Nanobody mutations against a Streptomycetaceae lipocalin-family protein

A lysine projects from a beta strand of the target, a Streptomycetaceae protein of the lipocalin / cytosolic fatty-acid binding family, and pairs with an aspartate on the starting nanobody. All structures and binding outcomes here come from computation, not measurement.

Target: MASVVGRYEMTSSDDNYDAYLKAIDVGMIQRNLAGKAKPTEEISENGGRYTLKTLTALKNTEINFVLGEEFDEETFDNRKIRSTVTRDGAKLVHVQKYGENEALIVRTFTDTSMEVTYSAQDVISARTFRRI

Starting nanobody: QVKLEESGGGLVQAGGSLRLSCAASGSLKRFVSVGWFRQAPGKEREFVADINIILDSTYYADSVKGRFTIYRDNYKNTVYLQMNSLKPEDTAVYYCNALGWSRPEHYWGQGTQVTVSS

The two are predicted to dock like this:
Amino acid sequence: MASVVGRYEMTSSDDNYDAYLKAIDVGMIQRNLAGKAKPTEEISENGGRYTLKTLTALKNTEINFVLGEEFDEETFDNRKIRSTVTRDGAKLVHVQKYGENEALIVRTFTDTSMEVTYSAQDVISARTFRRI
Amino acid sequence: QVKLEESGGGLVQAGGSLRLSCAASGSLKRFVSVGWFRQAPGKEREFVADINIILDSTYYADSVKGRFTIYRDNYKNTVYLQMNSLKPEDTAVYYCNALGWSRPEHYWGQGTQVTVSS
């Protein structure tokens, strides 16, 4: 089973990422910035507590969680939401609660890559990352 | 309601081939991934193969790499597992599993028996 711990740099993003961000109510300025970003993600774990950092030239974010335990998340556009991350084999399944709506981020890990889907409402987008 | 129906199991001699099918009751595009798990008597359920519906990437357990191929037909809303060079150790009930993205739930089929005789 591939480890989730590591560093990952984006290698591709599909044409739906802006639509996904719009579906989770990200404003136009923040969507334009996010669309231009080329993020690196870093995942670490210590004693069952995970840290996921998203690093870009413009902004860094960080979330800290224990698998299966709901936590407070501050999104990159500065909203405070309730989130849960679970482990499903080679996947981390991240559910974000935006009021009555949910968004889903699924990260799938191999020895060489992290493949990510982002979905909300009737929109789904995908990005790929290589392990570095 | 999402339903997954497996078919294609049966009895086959070692070295033979079978193709399993997992037909979804609606569009495959409602899922992040669809894959296969198996469970032999007295053992825990184990991962076999998975296909990412959005990226079309595939993913295999080491024990089946090179022998099994997962692929899909979006027109038929069906995911297939082509199983070649079958071994007695592949004997198990094979379950289809899908992960939904609109509702982040796992959906399971009822299973199809694969028996490989020596």

Numbering is sequential along each chain. Mutations are always in the binder, and the parent is the best design so far.

1. What consequence is Gly100Asp predicted to have for binding? Result: Binding becomes much weaker. Gly100, in CDR3, only grazes target Leu104, yet with aspartate the complex cannot be placed reliably. So slight a contact does not explain the loss.

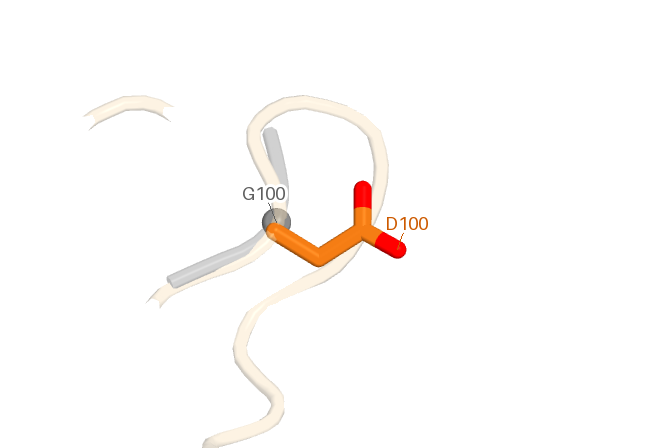
Gly100Asp, with no target residue near enough to draw; close-ups show old side chains gray, new ones orange and target residues blue. In every panel, a dashed line is a polar contact in that particular model; the text goes by what most predictions agree on, which may be fewer bonds.

2. True or false: Ser33Gly/Ser57Pro/Leu99Ile weakens predicted binding. Result: True, and greatly. In the parent, Ser33 (CDR1) brushes target Lys91, Ser57 (CDR2) hydrogen-bonds to target Glu115, and Leu99 (CDR3) rests on target Val106. The variant has no dependable binding mode. Proline cannot donate that hydrogen bond, but no mutation is tested alone.

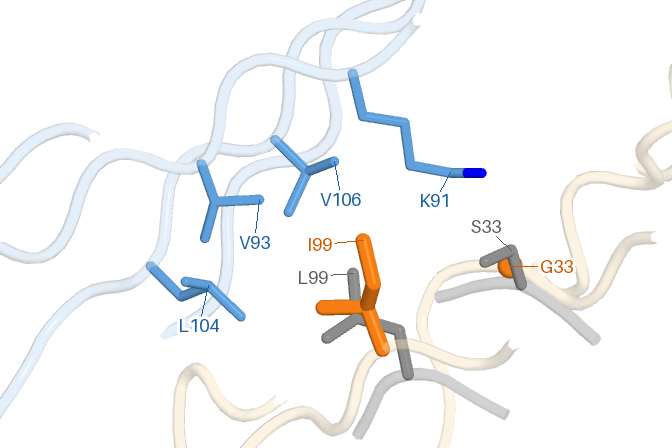
Leu99Ile and Ser33Gly beside target Lys91, Val93, Leu104 and Val106.

3. Is His106Asn expected to strengthen, weaken or preserve binding? Result: Preserve it, by this estimate. At this CDR3 position, asparagine hydrogen-bonds to target Asp88 just as histidine does, so the imidazole ring seems dispensable.

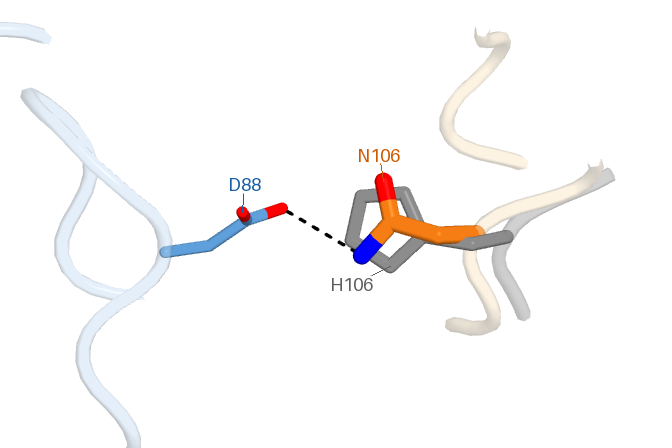
His106Asn beside target Asp88.

4. Is Tyr59Asp a gain or a loss for predicted binding? Result: Seemingly a large loss. Tyr59, in CDR2, lies against target Thr108 and Thr110, whereas the aspartate variant finds no convincing placement. A short, charged side chain probably cannot replace the ring's broad contact with these threonines.

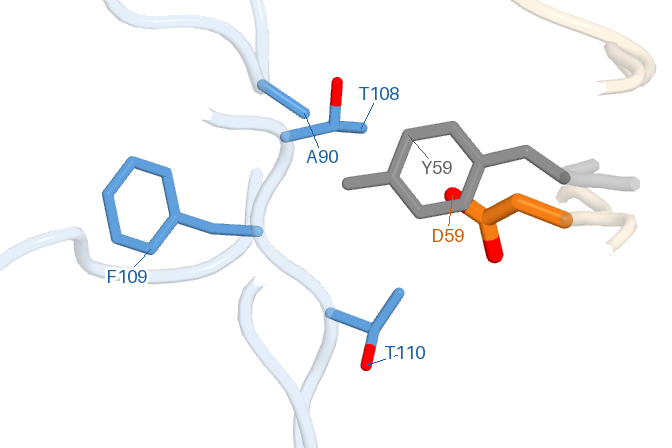
Tyr59Asp beside target Ala90, Thr108, Phe109 and Thr110.

5. Does Lys29Arg/Leu55Phe/His106Ile retain less predicted affinity than the parent? Result: No, it holds more, and becomes the parent. Position 29, in CDR1, makes no lasting contact either way. In CDR2, Leu55 touches target Glu115, Ala126 and Thr128, while phenylalanine covers Glu115, Val116, Thr117 and Ala126. Ile106 gives up the hydrogen bond to target Asp88 and only skims it. Elsewhere, binder Ser33 now hydrogen-bonds to and presses against target Lys91, and framework Phe47 meets target Met1. The flat ring plausibly suits the strand surface, though the credit cannot be divided.

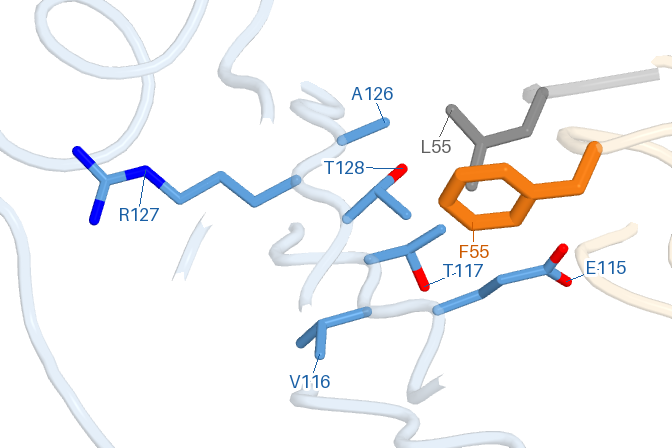
Leu55Phe beside target Glu115, Val116, Thr117, Ala126 and Thr128.

6. Does Val32Ile/Asp50Lys/Pro104Lys enhance predicted binding? Result: No, it sharply reduces it. In the parent, Val32 (CDR1) contacts target Val106, Asp50 (CDR2) forms the salt bridge with target Lys91, and Pro104 (CDR3) leans on target Glu102 and Leu104. The variant's position is uncertain. Setting lysine against lysine is a likely cause, though not an isolated one.

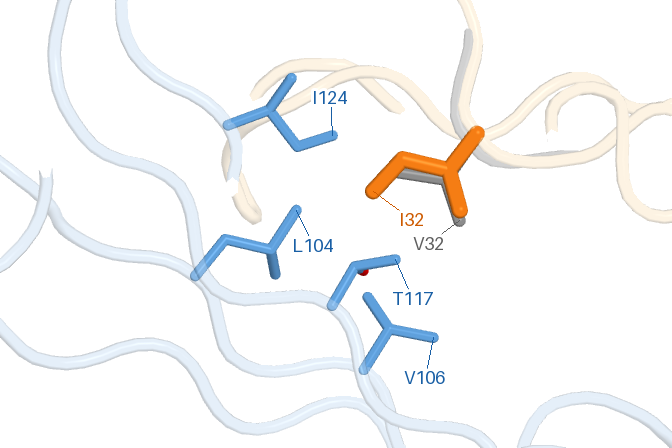
Val32Ile, overlaid on the parent's pose, near target Leu104, Val106, Thr117 and Ile124.

7. What does Phe55Lys/Tyr59Leu/Trp101Ile do to modelled binding? Result: It becomes far weaker. The parent's Phe55 covers the target strand around Val116, and Tyr59 now touches target Ala90 and hydrogen-bonds to Glu115 alongside its threonine contacts. Trp101, in CDR3, spans target Ser119, Asp122, Val123 and Ile124, with a backbone hydrogen bond to Ser119. No reliable complex emerges, presumably because so much aromatic surface goes at once.

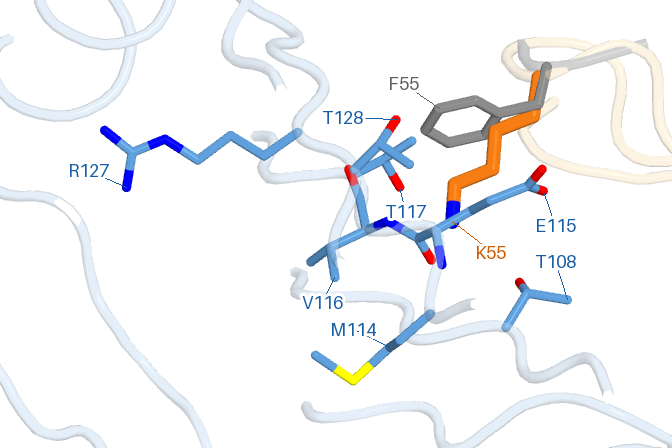
Phe55Lys, overlaid on the parent's pose, near target Glu115, Val116, Thr117 and Thr128.

8. True or false: Tyr59Arg/Asn97Asp/Leu99Val makes a weaker binder in the prediction. Result: True, by a wide margin. Besides Tyr59, this replaces CDR3's Asn97, which grazes target Asp88, and Leu99, which sits on target Val93 and Val106. The variant cannot be positioned with confidence. Ring loss, repulsion between aspartates and valine's shorter reach could each contribute.

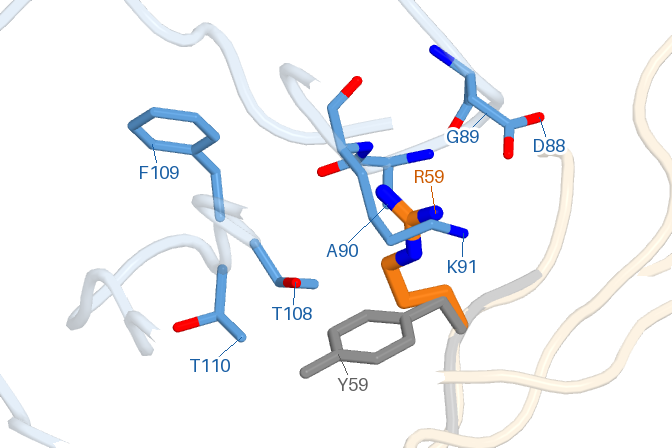
Tyr59Arg, overlaid on the parent's pose, near target Ala90, Lys91, Thr108 and Thr110.

9. By the best estimate, does Ser102Pro strengthen, weaken or preserve binding? Result: It is predicted to weaken it. Ser102, in CDR3, hydrogen-bonds to the backbone of target Gln121; proline instead nestles against Ser119, Ala120 and Gln121. Binder Trp101 loses its backbone bond, Leu99 leaves target Val93, and Pro104 trades target Glu102 for Val95. Proline's rigid backbone may reshape the loop unfavorably.

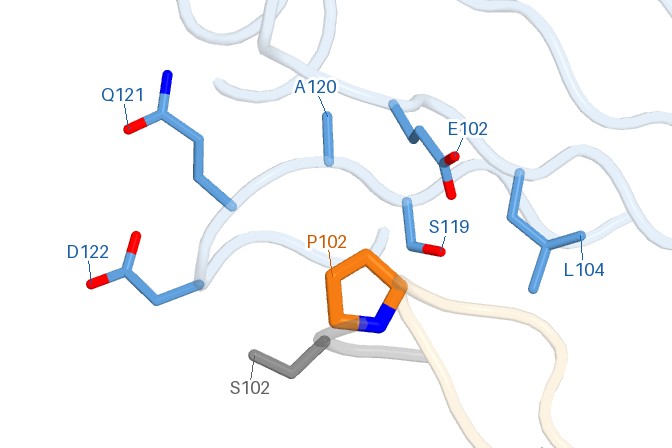
Ser102Pro beside target Ser119, Ala120, Gln121 and Asp122.

10. Is Arg29Tyr/Phe55Leu/Gly100Arg a predicted gain or loss? Result: Seemingly a heavy loss. Position 29 still has no consistent partner, and arginine, like glycine, only skims target Leu104. Leu55 keeps target Glu115 and Ala126 but misses Val116 and Thr117. That smaller footprint may matter, though the other mutations could too.

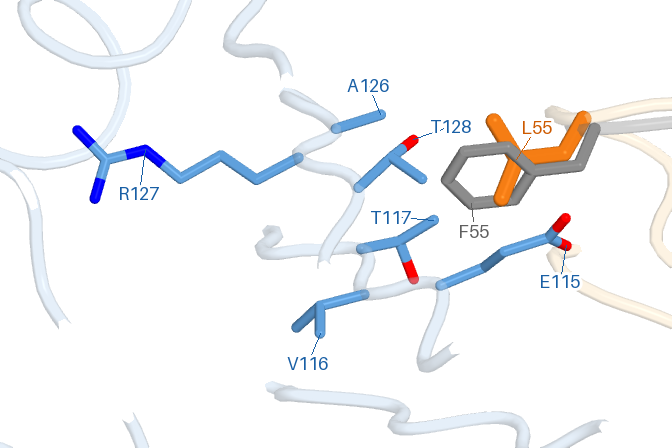
Phe55Leu beside target Glu115, Val116, Thr117 and Ala126.

11. Is Ser33Pro/Phe55Leu/Gly100Arg expected to retain less affinity than the parent? Result: Yes, much less. Proline removes the hydroxyl that bonds to target Lys91, leucine removes the ring over target Val116 and Thr117, and arginine adds bulk near target Leu104. No trustworthy arrangement is found. Since the latter two mutations also occur in variant 10, proline need not be responsible.

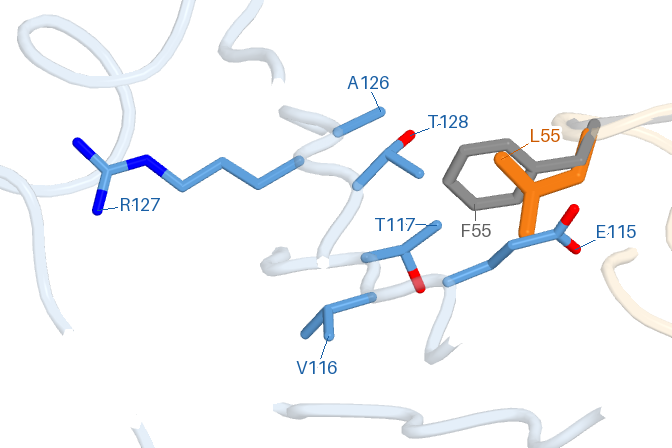
Phe55Leu, overlaid on the parent's pose, near target Glu115, Val116, Thr117 and Ala126.

12. Does Gly100Asp enhance predicted binding in the current parent? Result: Yes, and it is carried forward. Aspartate, like glycine, hardly reaches target Leu104. Binder Pro104 gains target Val95, while Ser102 loses its bond to target Gln121. These shifts do not clearly explain the gain. The same mutation is strongly unfavorable in variant 1, so its effect evidently depends on the surrounding sequence.

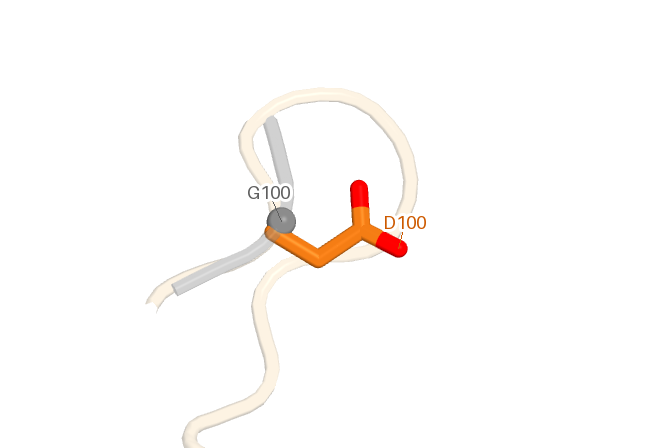
Gly100Asp, with no target residue within drawing range.

13. What consequence does Ser102Leu have for computed binding? Result: Binding becomes stronger, making this the parent. Ser102 by now merely brushes target Gln121, whereas leucine settles against Asp122. Binder Asn52 loses a hydrogen bond to target Thr108, Tyr59 leaves target Ala90, and Trp101 loses its backbone bond. Leucine may compensate by adding contact with the target's loop without proline's backbone constraint.

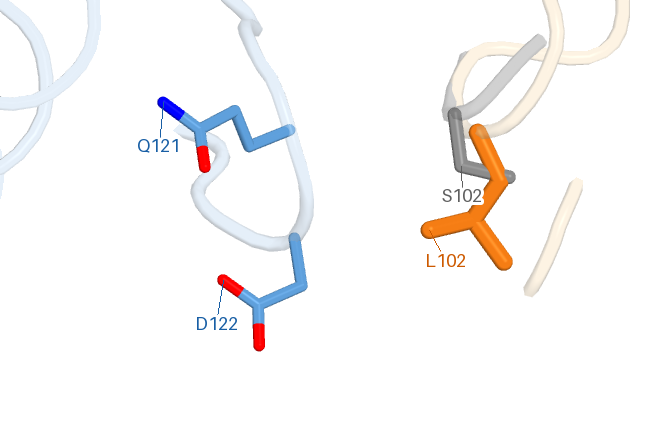
Ser102Leu beside target Gln121 and Asp122.

14. True or false: Phe55Tyr/Asn97Asp/Leu99Ile lowers predicted affinity. Result: True, substantially. The parent's Phe55 covers target Glu115 to Thr117 and Ala126 to Thr128. Tyrosine hydrogen-bonds to the Val116 and Arg127 backbones but stays packed only against Glu115 and Ala126. Asn97's hydrogen bond to target Asp88 becomes a close approach of like charges, and Ile99 keeps target Val106 but swaps Val93 for Lys91. Binder Ser33 and Leu102 also lose their partners. Repulsion and poorer packing plausibly outweigh the new bonds.

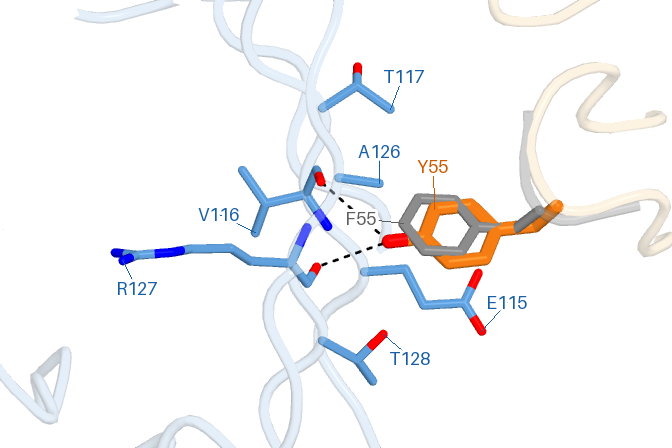
Phe55Tyr beside target Glu115, Val116, Thr117, Ala126, Arg127 and Thr128.

15. Is Val32Tyr/Ser33Asp/Trp101Tyr estimated to strengthen, weaken or preserve binding? Result: Weaken it greatly, by this estimate. The parent has Val32 on target Val106, Ser33 bonded to target Lys91, and Trp101 across target Ser119 and Asp122 to Ile124. The variant yields no credible complex. Tyrosine may crowd position 32 and underfill position 101, and any attraction between Asp33 and Lys91 fails to compensate.

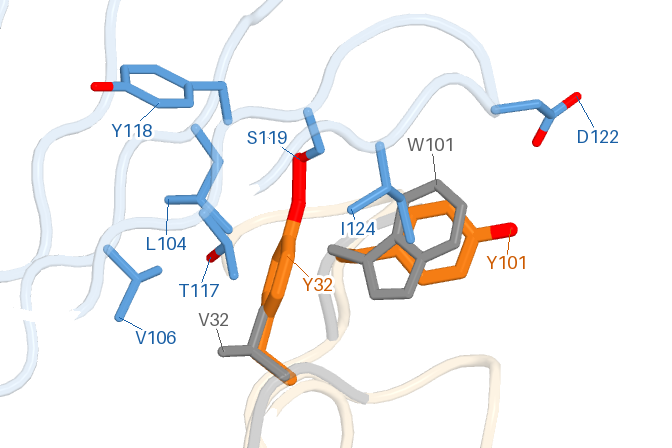
Trp101Tyr and Val32Tyr beside target Leu104, Val106, Ser119, Asp122 and Ile124.

The best design overall is variant 13, carrying Lys29Arg/Leu55Phe/Gly100Asp/Ser102Leu/His106Ile. It is predicted to bind far better than the starting nanobody, through a confidently modelled interface.

Final nanobody: QVKLEESGGGLVQAGGSLRLSCAASGSLRRFVSVGWFRQAPGKEREFVADINIIFDSTYYADSVKGRFTIYRDNYKNTVYLQMNSLKPEDTAVYYCNALDWLRPEIYWGQGTQVTVSS

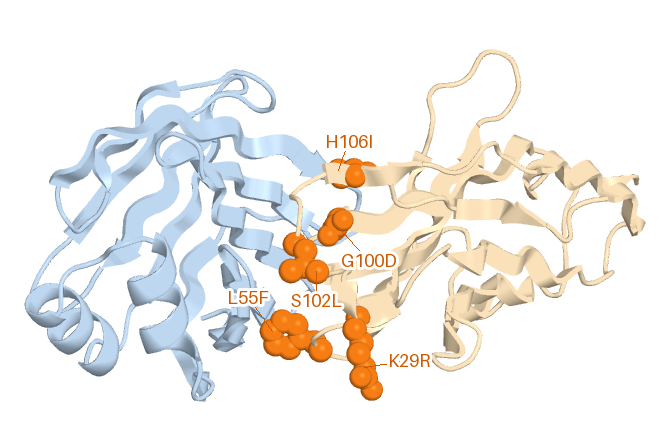
The final complex, target pale blue and binder pale orange, with side chains that differ from the start as orange spheres.

For this target, the predictions favor aromatic side chains spread over its strands: binder Phe55 across Glu115 to Thr117 and Ala126 to Thr128, Tyr59 on Thr108 and Thr110, and Trp101 against Ser119 and Asp122 to Ile124. Nonpolar binder residues fill in around them, with Val32 and Leu99 on target Val106, Ile54 on target Thr117 and Ile124, and Leu102 on target Asp122. The target's charges take complementary partners: Asp50 and Ser33 for Lys91, the Ser57 and Tyr59 hydroxyls for Glu115, and neutral Asn97 for Asp88. A hydrogen bond from binder position 106 appears optional, and aspartate at 100 helps in only one of the two backgrounds tried.

The predictions disfavor aspartate at binder position 59 and proline at 102. On less certain evidence from combined mutations, they also disfavor replacing Phe55 or Trp101 and placing like charges opposite target Lys91 or Asp88.